A leucine wedged between cysteines marks the site of interest on the E3 ubiquitin ligase TRIM40, from the nasuta subgroup. It sits in a loop beside an isoleucine and a proline, and the binder facing it is a nanobody. All structures and outcomes here are model predictions, not experimental results.

Target: MNADSDVCPICLCPKRRIVSIRCKHTFCKNCLKDYYAISDVKTCPMCRAPFEYYIRESFGSIRIVFLN

Starting nanobody: QVKLEESGGGLVQAGRSLRLSCAASEHLSSLIAMGWFRQAPGKERESVAVISNLLGTISYADSVKGRFTISRDNAKKTLYLQMNSLKPEDTAVYYCAASKPSYFNLPSWGQGTQVTVSS

The predicted pose of the binder on its target:
């Protein structure tokens, strides 16, 4: 079962410019970037898995963006 | 899953004020974000005001800025929405919502409280 909703858990709004991290949780791009900038621990807010990049999928392509 | 219960809705004349309350089953500090949403008949549910614990921010819909204020009382585990200068356009069912850390990203929602603003 896919438990990941259309709502970003950081802002509670529909996800905009959706990105994923290694644990497969998804967020708005800007919410994730803002969180990463202020977080000391650099772990997923949902499951605490560490991450240092996000994945952005657009039509027919995958982009990996490092946050450090 | 956090349980959320809204109260404080009702019928009010335009220009008047109303305060909504949302009682939560756990400490508000354990949540990632919490906020108020509304849905008018025939419209999509829209964000009204959100506190993000994770980002340390508060955001408002443009249509309510300067009129509505989100706040909370951590000791009472209660989120509030102070609605001033109410307009007929504010008529909607108002929902409290929250997200918390969990493997499954399933936001919690209250059952809603009706706010009706008469001209």
């Amino acid at each position: 079962m896919n438990a990941d909703s259309d709502v970003c858990p950081i802002c509670l709004c529909p996800k905009r410019r959706i990105v994923s991290i290694r644990c497969k949780h998804t967020f708005c791009k800007n919410c994730l970037k803002d969180y990463y900038a202020i977080s000391d621990v650099k772990t997923c807010p949902m499951c605490r898995a560490p991450f240092e990049y996000y994945i952005r999928e657009s039509f027919g392509s995958i982009r990996i963006v490092f946050l450090n | 899953q956090v349980k959320l219960e809204e109260s404080g809705g009702g019928l009010v004349q335009a220009g008047r004020s109303l305060r909504l309350s949302c009682a939560a089953s756990e400490h508000l500090s354990s949540l990632i974000a919490m906020g108020w949403f509304r849905q008018a008949p025939g419209k999509e549910r829209e964000s009204v005001a959100v506190i993000s614990n994770l980002l340390g921010t508060i955001s408002y819909a443009d249509s309510v800025k300067g009129r509505f204020t989100i706040s909370r009382d951590n000791a009472k585990k209660t989120l509030y929405l102070q609605m001033n200068s109410l307009k007929p356009e504010d008529t909607a069912v108002y929902y409290c919502a929250a997200s918390k850390p969990s493997y499954f990203n399933l936001p919690s929602w209250g059952q809603g409280t009706q706010v009706t603003v008469s001209s």

Numbering is sequential along each chain, without an antibody scheme. Substitutions are always in the nanobody, and each mutant is compared with the template, the best design so far.

Initially, the nanobody's Ala33 and Phe37 rest against that leucine, target Leu12. In CDR2, Leu54 and Leu55 cover target Ile10 and Tyr35. CDR3 reaches target Pro9, His25 and Met46, and its Asn105 hydrogen-bonds to target Asp4, Ser5 and Val7.

Problem: Would Leu54→Met/Ala98→Met/Ser102→Met be expected to mature affinity?

Solution: No, predicted affinity erodes sharply. Met54 keeps target Tyr35 and Pro45 but loses Ile10, while the other methionines add no contacts. A flexible chain may fill this hydrophobic patch less well than a branched one.

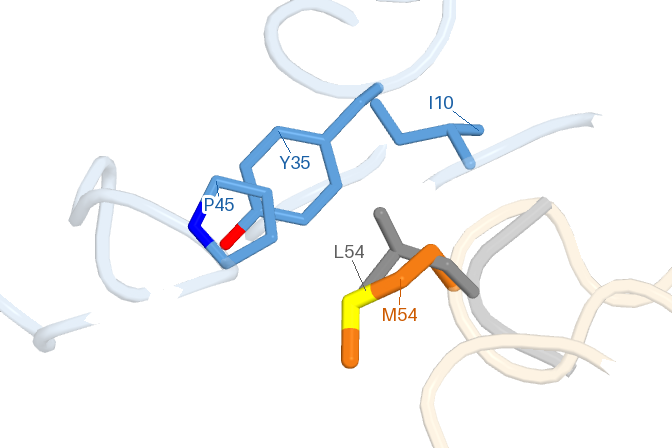
Leu54→Met beside target Ile10, Tyr35 and Pro45, with the old side chain gray, the new one orange and target residues blue. Each close-up shows one of several predicted models, with close polar atoms joined by dashes; only those that persist from model to model count as bonds in the text.

Problem: True or false: Ala33→Trp/Ala98→Tyr/Asn105→His would cost the nanobody some binding.

Solution: True, much predicted binding is lost. No reliable pose emerges. Large rings may crowd target Leu12 where alanines fitted, and histidine may not reproduce the hydrogen bonds of the nanobody's Asn105.

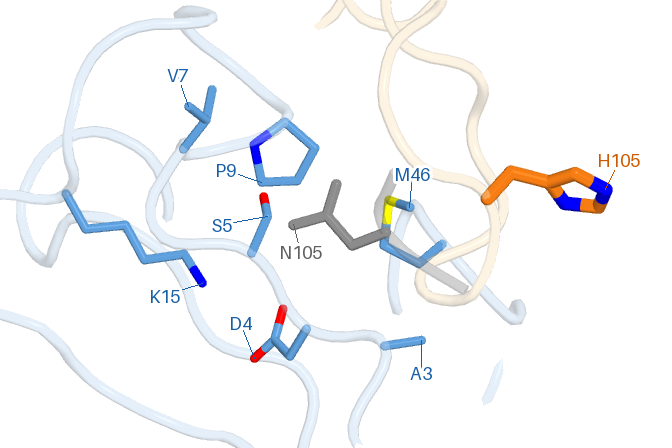
Asn105→His, laid onto the template's pose, near target Asp4, Ser5 and Val7.

Problem: Is Ala97→Arg/Lys100→Arg/Pro101→Val likely to hurt the interaction?

Solution: Yes, it likely hurts it. Arg97 gains packing on target Val7 and Leu12, but brings a charge to a greasy surface, which may be costly. Arg100 and Val101 remain peripheral, and the nanobody's Ile32 loses target Pro45.

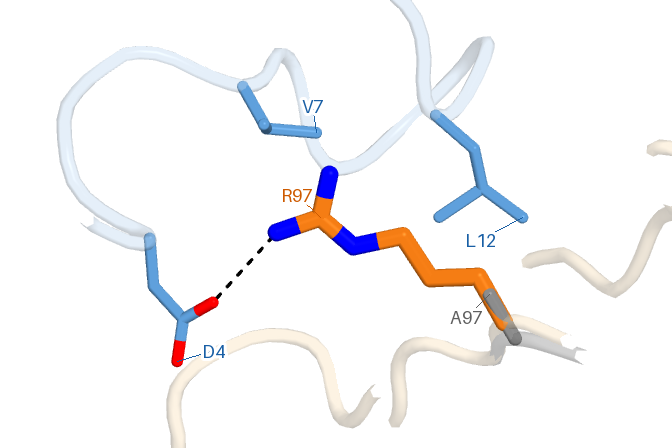
Ala97→Arg near target Asp4, Val7 and Leu12.

Problem: Is binding lost with Ser52→Leu/Leu54→Val/Asn105→His?

Solution: Yes, predicted binding declines steeply. The model cannot place this mutant with confidence. Leucine lacks the hydroxyl with which Ser52 bonds to the backbone of target Ile10, and Asn105's polar network is again at risk. Valine's share is unknown.

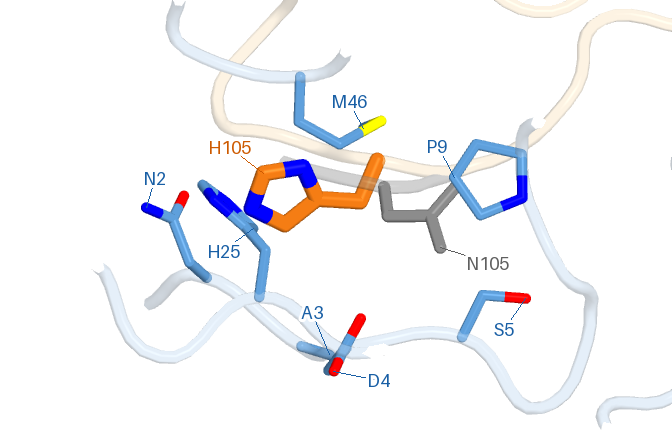
Asn105→His near target Asp4, Ser5 and Pro9.

Problem: What does Ser99→Ile/Pro101→Arg do to affinity?

Solution: It reduces predicted affinity. Ile99 packs against target Pro9, Leu12 and Met46 but forfeits serine's hydrogen bond to the Pro9 backbone. Arg101 bonds to the backbone of target Cys44 and Pro45, yet approaches target Arg48. Repulsion and the lost bond may outweigh the additions.

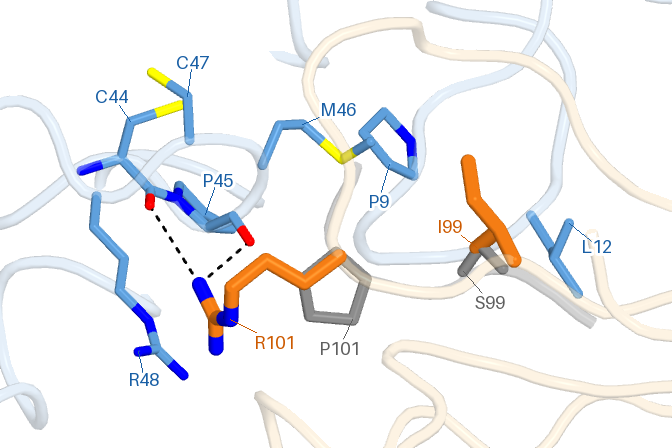
Ser99→Ile and Pro101→Arg among target Pro9, Leu12, Pro45 and Arg48.

Problem: In the model, does Leu106→Glu/Pro107→Leu tighten or loosen the complex?

Solution: It tightens the modelled complex, and this mutant becomes the template. Pro107 packed only on target Val7. Leu107 adds target Asp4 and Leu12, and its backbone, which has the amide hydrogen proline lacks, bonds to Asp4. The nanobody's Val50 gains target Leu12 and its Trp109 bonds to Asp4, while Asn105 loses packing. Glu106 hardly meets the target, so leucine is the likelier contributor.

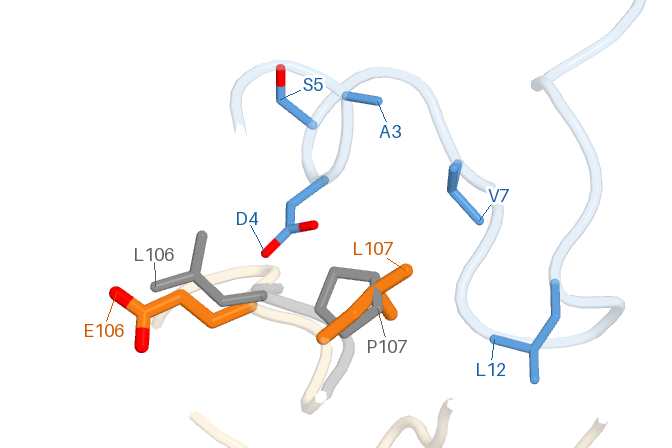
Leu106→Glu and Pro107→Leu near target Asp4, Val7 and Leu12.

Problem: Would Ala33→Lys/Tyr103→Leu/Asn105→Ile count as affinity maturation?

Solution: No, predicted affinity falls far. The pose is uncertain. Asn105 only brushes the target in this template, so a plausible culprit is lysine's long, charged chain where alanine met target Leu12.

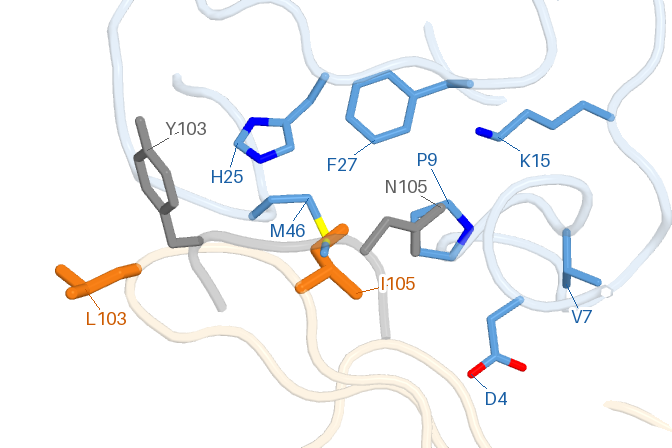
Tyr103→Leu and Asn105→Ile, laid onto the template's pose, near target Lys15, His25 and Met46.

Problem: True or false: Ala33→Pro/Leu54→Met/Lys100→Asp would cost binding.

Solution: True, the predicted loss is large. No trustworthy pose remains. Proline may distort CDR1 beside target Leu12, and Met54 has already appeared without its contact to target Ile10. Lys100 had little contact to lose.

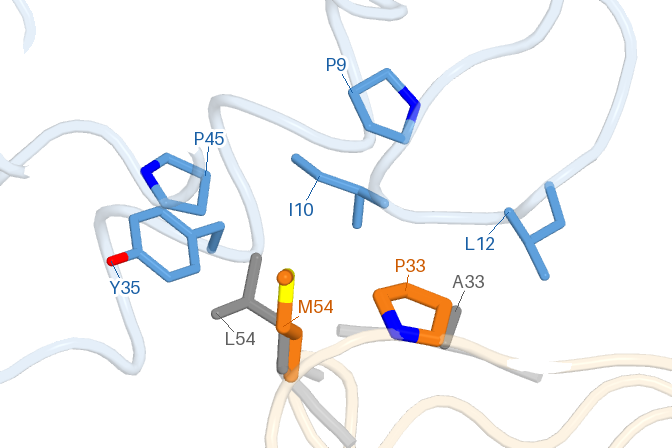
Ala33→Pro and Leu54→Met near target Ile10, Leu12 and Tyr35.

Problem: Is Ala98→Gly/Leu107→Thr likely to harm the interaction?

Solution: Yes, it likely does. Short, polar Thr107 only grazes target Val7 and Leu12. The bonds from nanobody positions 107 and 109 to target Asp4 disappear, along with Val50's packing on target Leu12. Gly98 stays marginal, and new contacts elsewhere apparently cannot compensate.

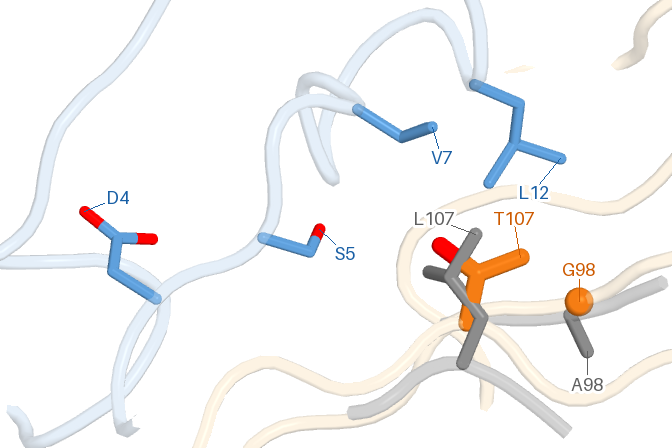
Ala98→Gly and Leu107→Thr near target Asp4, Val7 and Leu12.

Problem: Is binding lost with Leu54→Phe/Leu107→Tyr?

Solution: Yes, predicted binding drops heavily. The model finds no convincing arrangement. Rigid rings may fit poorly where the leucines nestled against target Ile10 and Tyr35, and against target Val7 and Leu12.

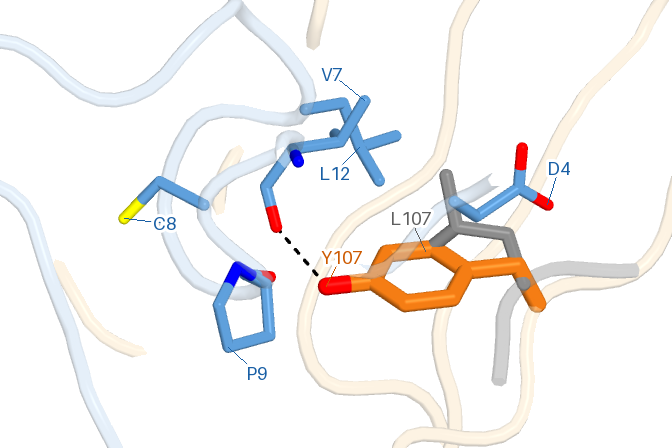
Leu107→Tyr near target Val7, Pro9 and Leu12.

Problem: What does Leu54→Gly/Ser102→Thr/Tyr103→His do to affinity?

Solution: It greatly reduces predicted affinity. The placement is unreliable, but glycine has no side chain to cover target Ile10 and Tyr35. The other substitutions may disturb the CDR3 backbone where it bonds to target Met46 and His25.

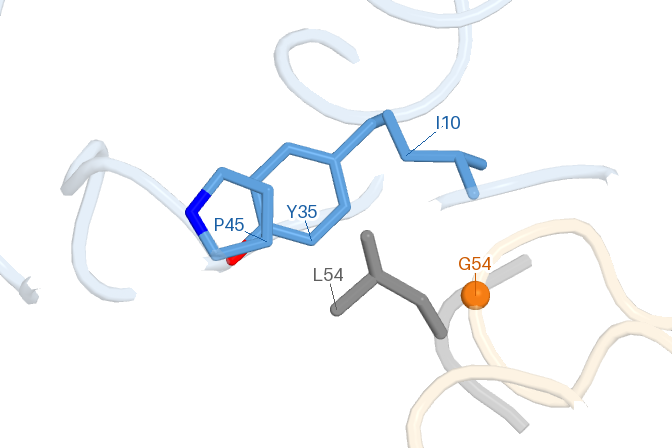
Leu54→Gly near target Ile10, Tyr35 and Pro45.

Problem: Does Ser102→Glu/Leu107→Tyr tighten or loosen the modelled complex?

Solution: It loosens the modelled complex considerably. Tyr107 packs broadly and bonds to the backbone of target Val7. However, Glu102 loses serine's backbone bond to target Met46, and the nanobody's Tyr103 loses its bond to target His25. Extra packing seems a poor exchange for these anchors.

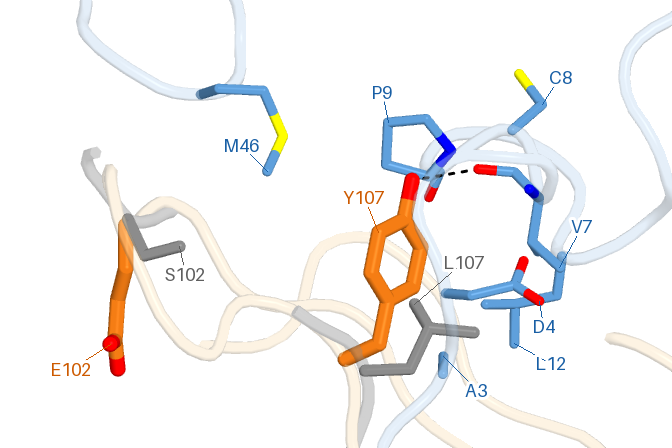
Ser102→Glu and Leu107→Tyr near target Val7, Leu12 and Met46.

Problem: Would Ile32→Met/Pro101→Met/Leu107→His mature affinity?

Solution: No, predicted affinity erodes badly. Both methionines pack on target Pro45 and Met46, and His107 bonds to the backbone of target Asp4 and Val7. His107 does give up target Leu12, but the contacts hardly explain so large a decline.

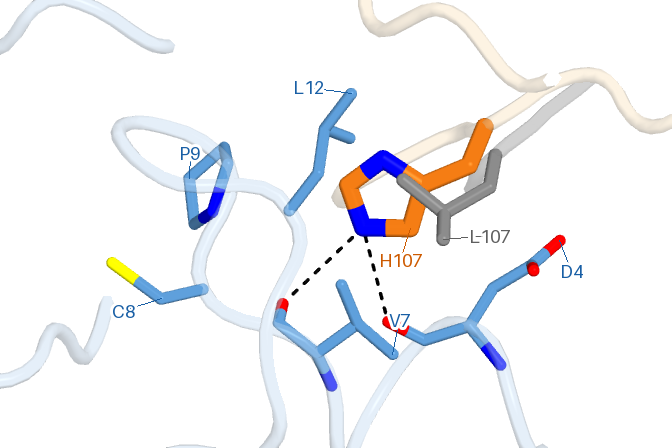
Leu107→His near target Asp4, Val7 and Leu12.

Problem: True or false: Ser102→Val/Phe104→Tyr/Leu107→Arg would sacrifice binding.

Solution: True, predicted binding suffers greatly. No dependable pose results. Arginine puts a charge where leucine covered target Val7 and Leu12, and branched valine may strain the backbone next to target Met46. Phe104 was scarcely involved.

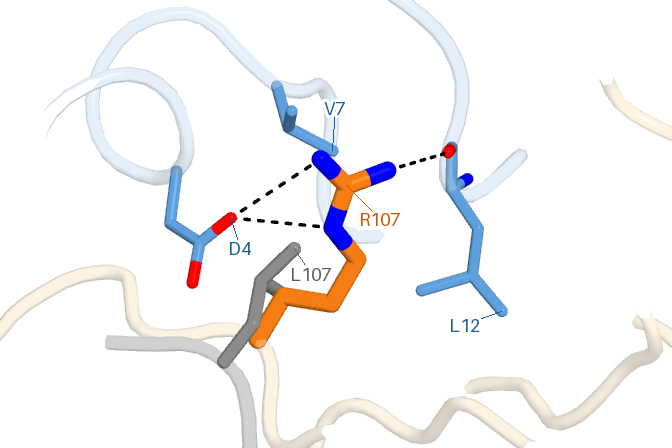
Leu107→Arg near target Asp4, Val7 and Leu12.

Problem: Is Ser52→Gly/Ser102→Pro likely to hurt the interaction?

Solution: Yes, it likely hurts it severely. The pose is doubtful. Glycine removes the hydroxyl that bonds to target Ile10, while proline restricts the backbone and cannot donate a hydrogen bond, possibly breaking the link to target Met46.

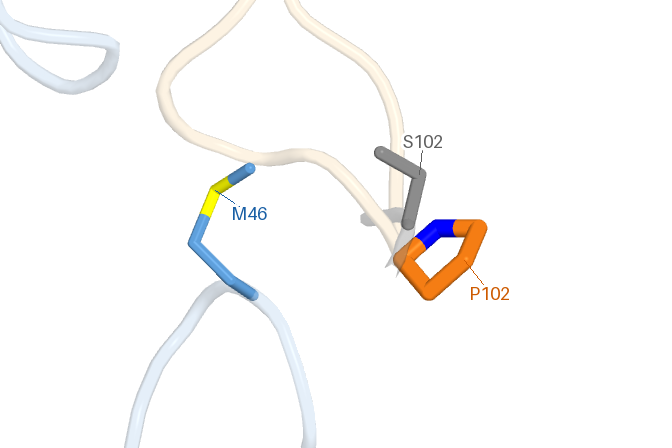
Ser102→Pro, laid onto the template's pose, beside target Met46.

Problem: Is binding lost with Met34→Leu/Pro101→Val/Leu107→Ile?

Solution: Yes, predicted binding declines. Ile107 keeps leucine's packing and adds target Pro9, but loses the backbone bond to target Asp4. Branching nearer the backbone may be responsible, though Leu34 and Val101, both making only faint contact, cannot be excluded.

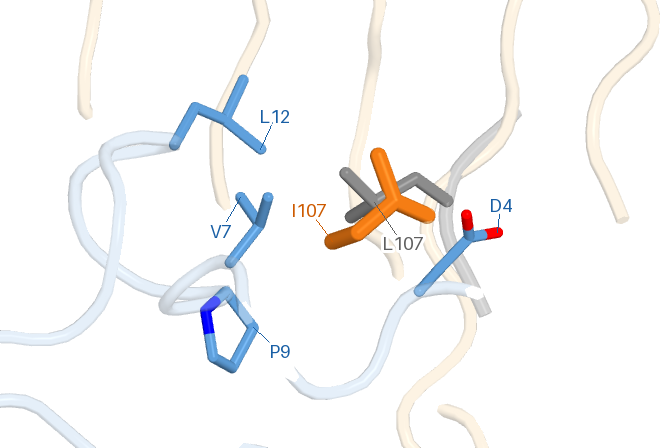
Leu107→Ile near target Asp4, Val7, Pro9 and Leu12.

Problem: What does Ile32→Val/Leu54→Val/Lys100→Glu do to affinity?

Solution: It raises predicted affinity, and this mutant becomes the template. Val32 retains target Pro45, while Val54 releases it but keeps target Ile10 and Tyr35. Glu100, like lysine, only skims target Met46. The contacts do not explain the gain, but they show that valine can serve at 54, so its earlier setback probably arose from the accompanying substitutions.

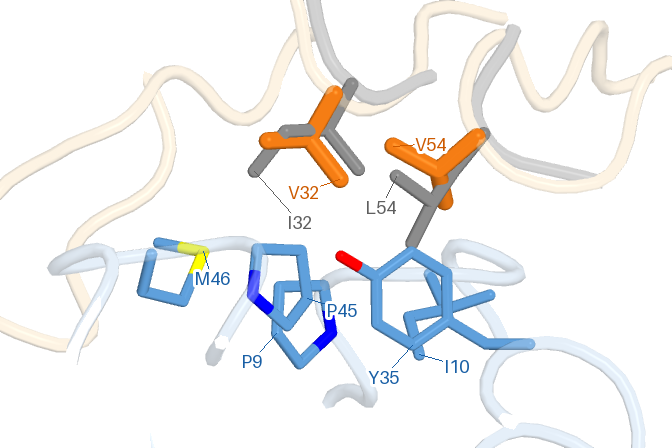
Ile32→Val and Leu54→Val near target Ile10, Tyr35 and Pro45.

Problem: In the model, does Ser52→Asn/Tyr103→Trp/Leu107→Gly tighten or loosen the complex?

Solution: It loosens the modelled complex drastically. No credible pose is found. Glycine removes the side chain covering target Val7 and Leu12, while the larger asparagine and tryptophan may upset the bonds to target Ile10 and His25.

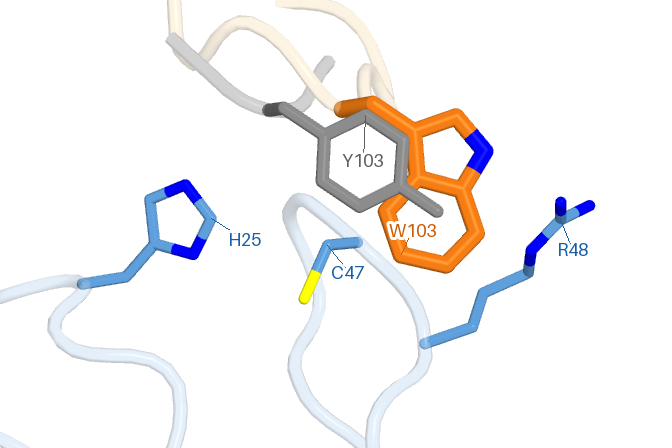
Tyr103→Trp near target His25, Cys47 and Arg48.

Problem: Would Met34→Ile/Asn105→Glu be considered affinity-maturing?

Solution: Yes, predicted affinity improves, and this mutant becomes the template. Where Asn105 made only glancing contact, the longer, negatively charged Glu105 forms a salt bridge with target Lys15, packs on target His25 and bonds to both the side chain and backbone of target Thr26. Ile34, like methionine, hardly reaches target Leu12, so glutamate probably drives the gain.

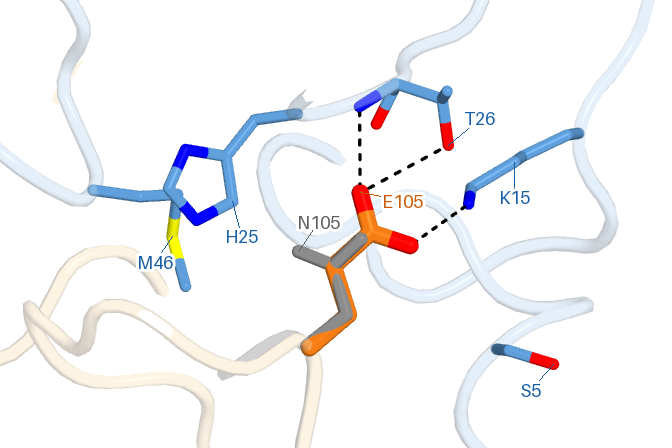
Asn105→Glu near target Lys15, His25 and Thr26.

This last template is the best design overall, with a confidently modelled interface and predicted binding far better than at the start. It carries Ile32→Val/Met34→Ile/Leu54→Val/Lys100→Glu/Asn105→Glu/Leu106→Glu/Pro107→Leu.

Final nanobody: QVKLEESGGGLVQAGRSLRLSCAASEHLSSLVAIGWFRQAPGKERESVAVISNVLGTISYADSVKGRFTISRDNAKKTLYLQMNSLKPEDTAVYYCAASEPSYFEELSWGQGTQVTVSS

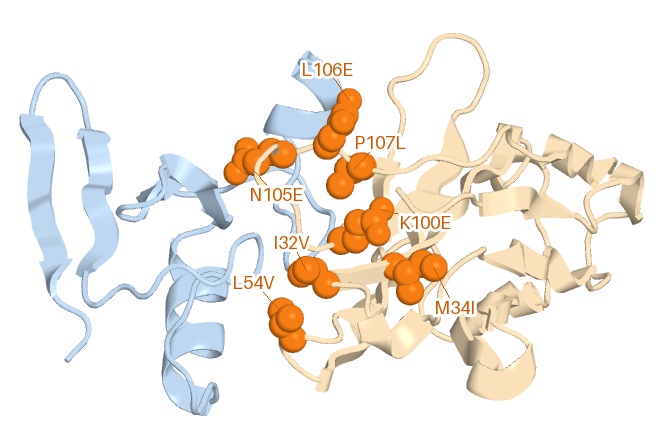
The final complex, with the target pale blue, the nanobody pale orange and side chains that differ from the start as orange spheres.

Because no substitution is tested alone, the preferences at each position are inferences. The predictions favor compact hydrophobic cover for this target. The nanobody's Ala33, Phe37, Val50 and Leu107 surround target Leu12, with Leu107 also covering target Val7 and joining Trp109 in bonding to target Asp4. Branched aliphatic side chains suit nanobody positions 54 and 55, over target Ile10 and Tyr35, and position 32, against target Pro45.

Around this patch, the predictions favor small serines at nanobody positions 52, 99 and 102, bonding to the backbone of target Ile10, Pro9 and Met46 respectively. They also favor keeping Tyr103 by target His25 and placing glutamate at 105, within reach of target Lys15 and Thr26.

They disfavor enlarging the nanobody's Ala33, replacing those serines, putting rings or glycine at 54 or 107, and bringing positive charge near target Leu12 or Arg48. Added packing is generally a poor bargain in these models when it costs a hydrogen bond involving the backbone.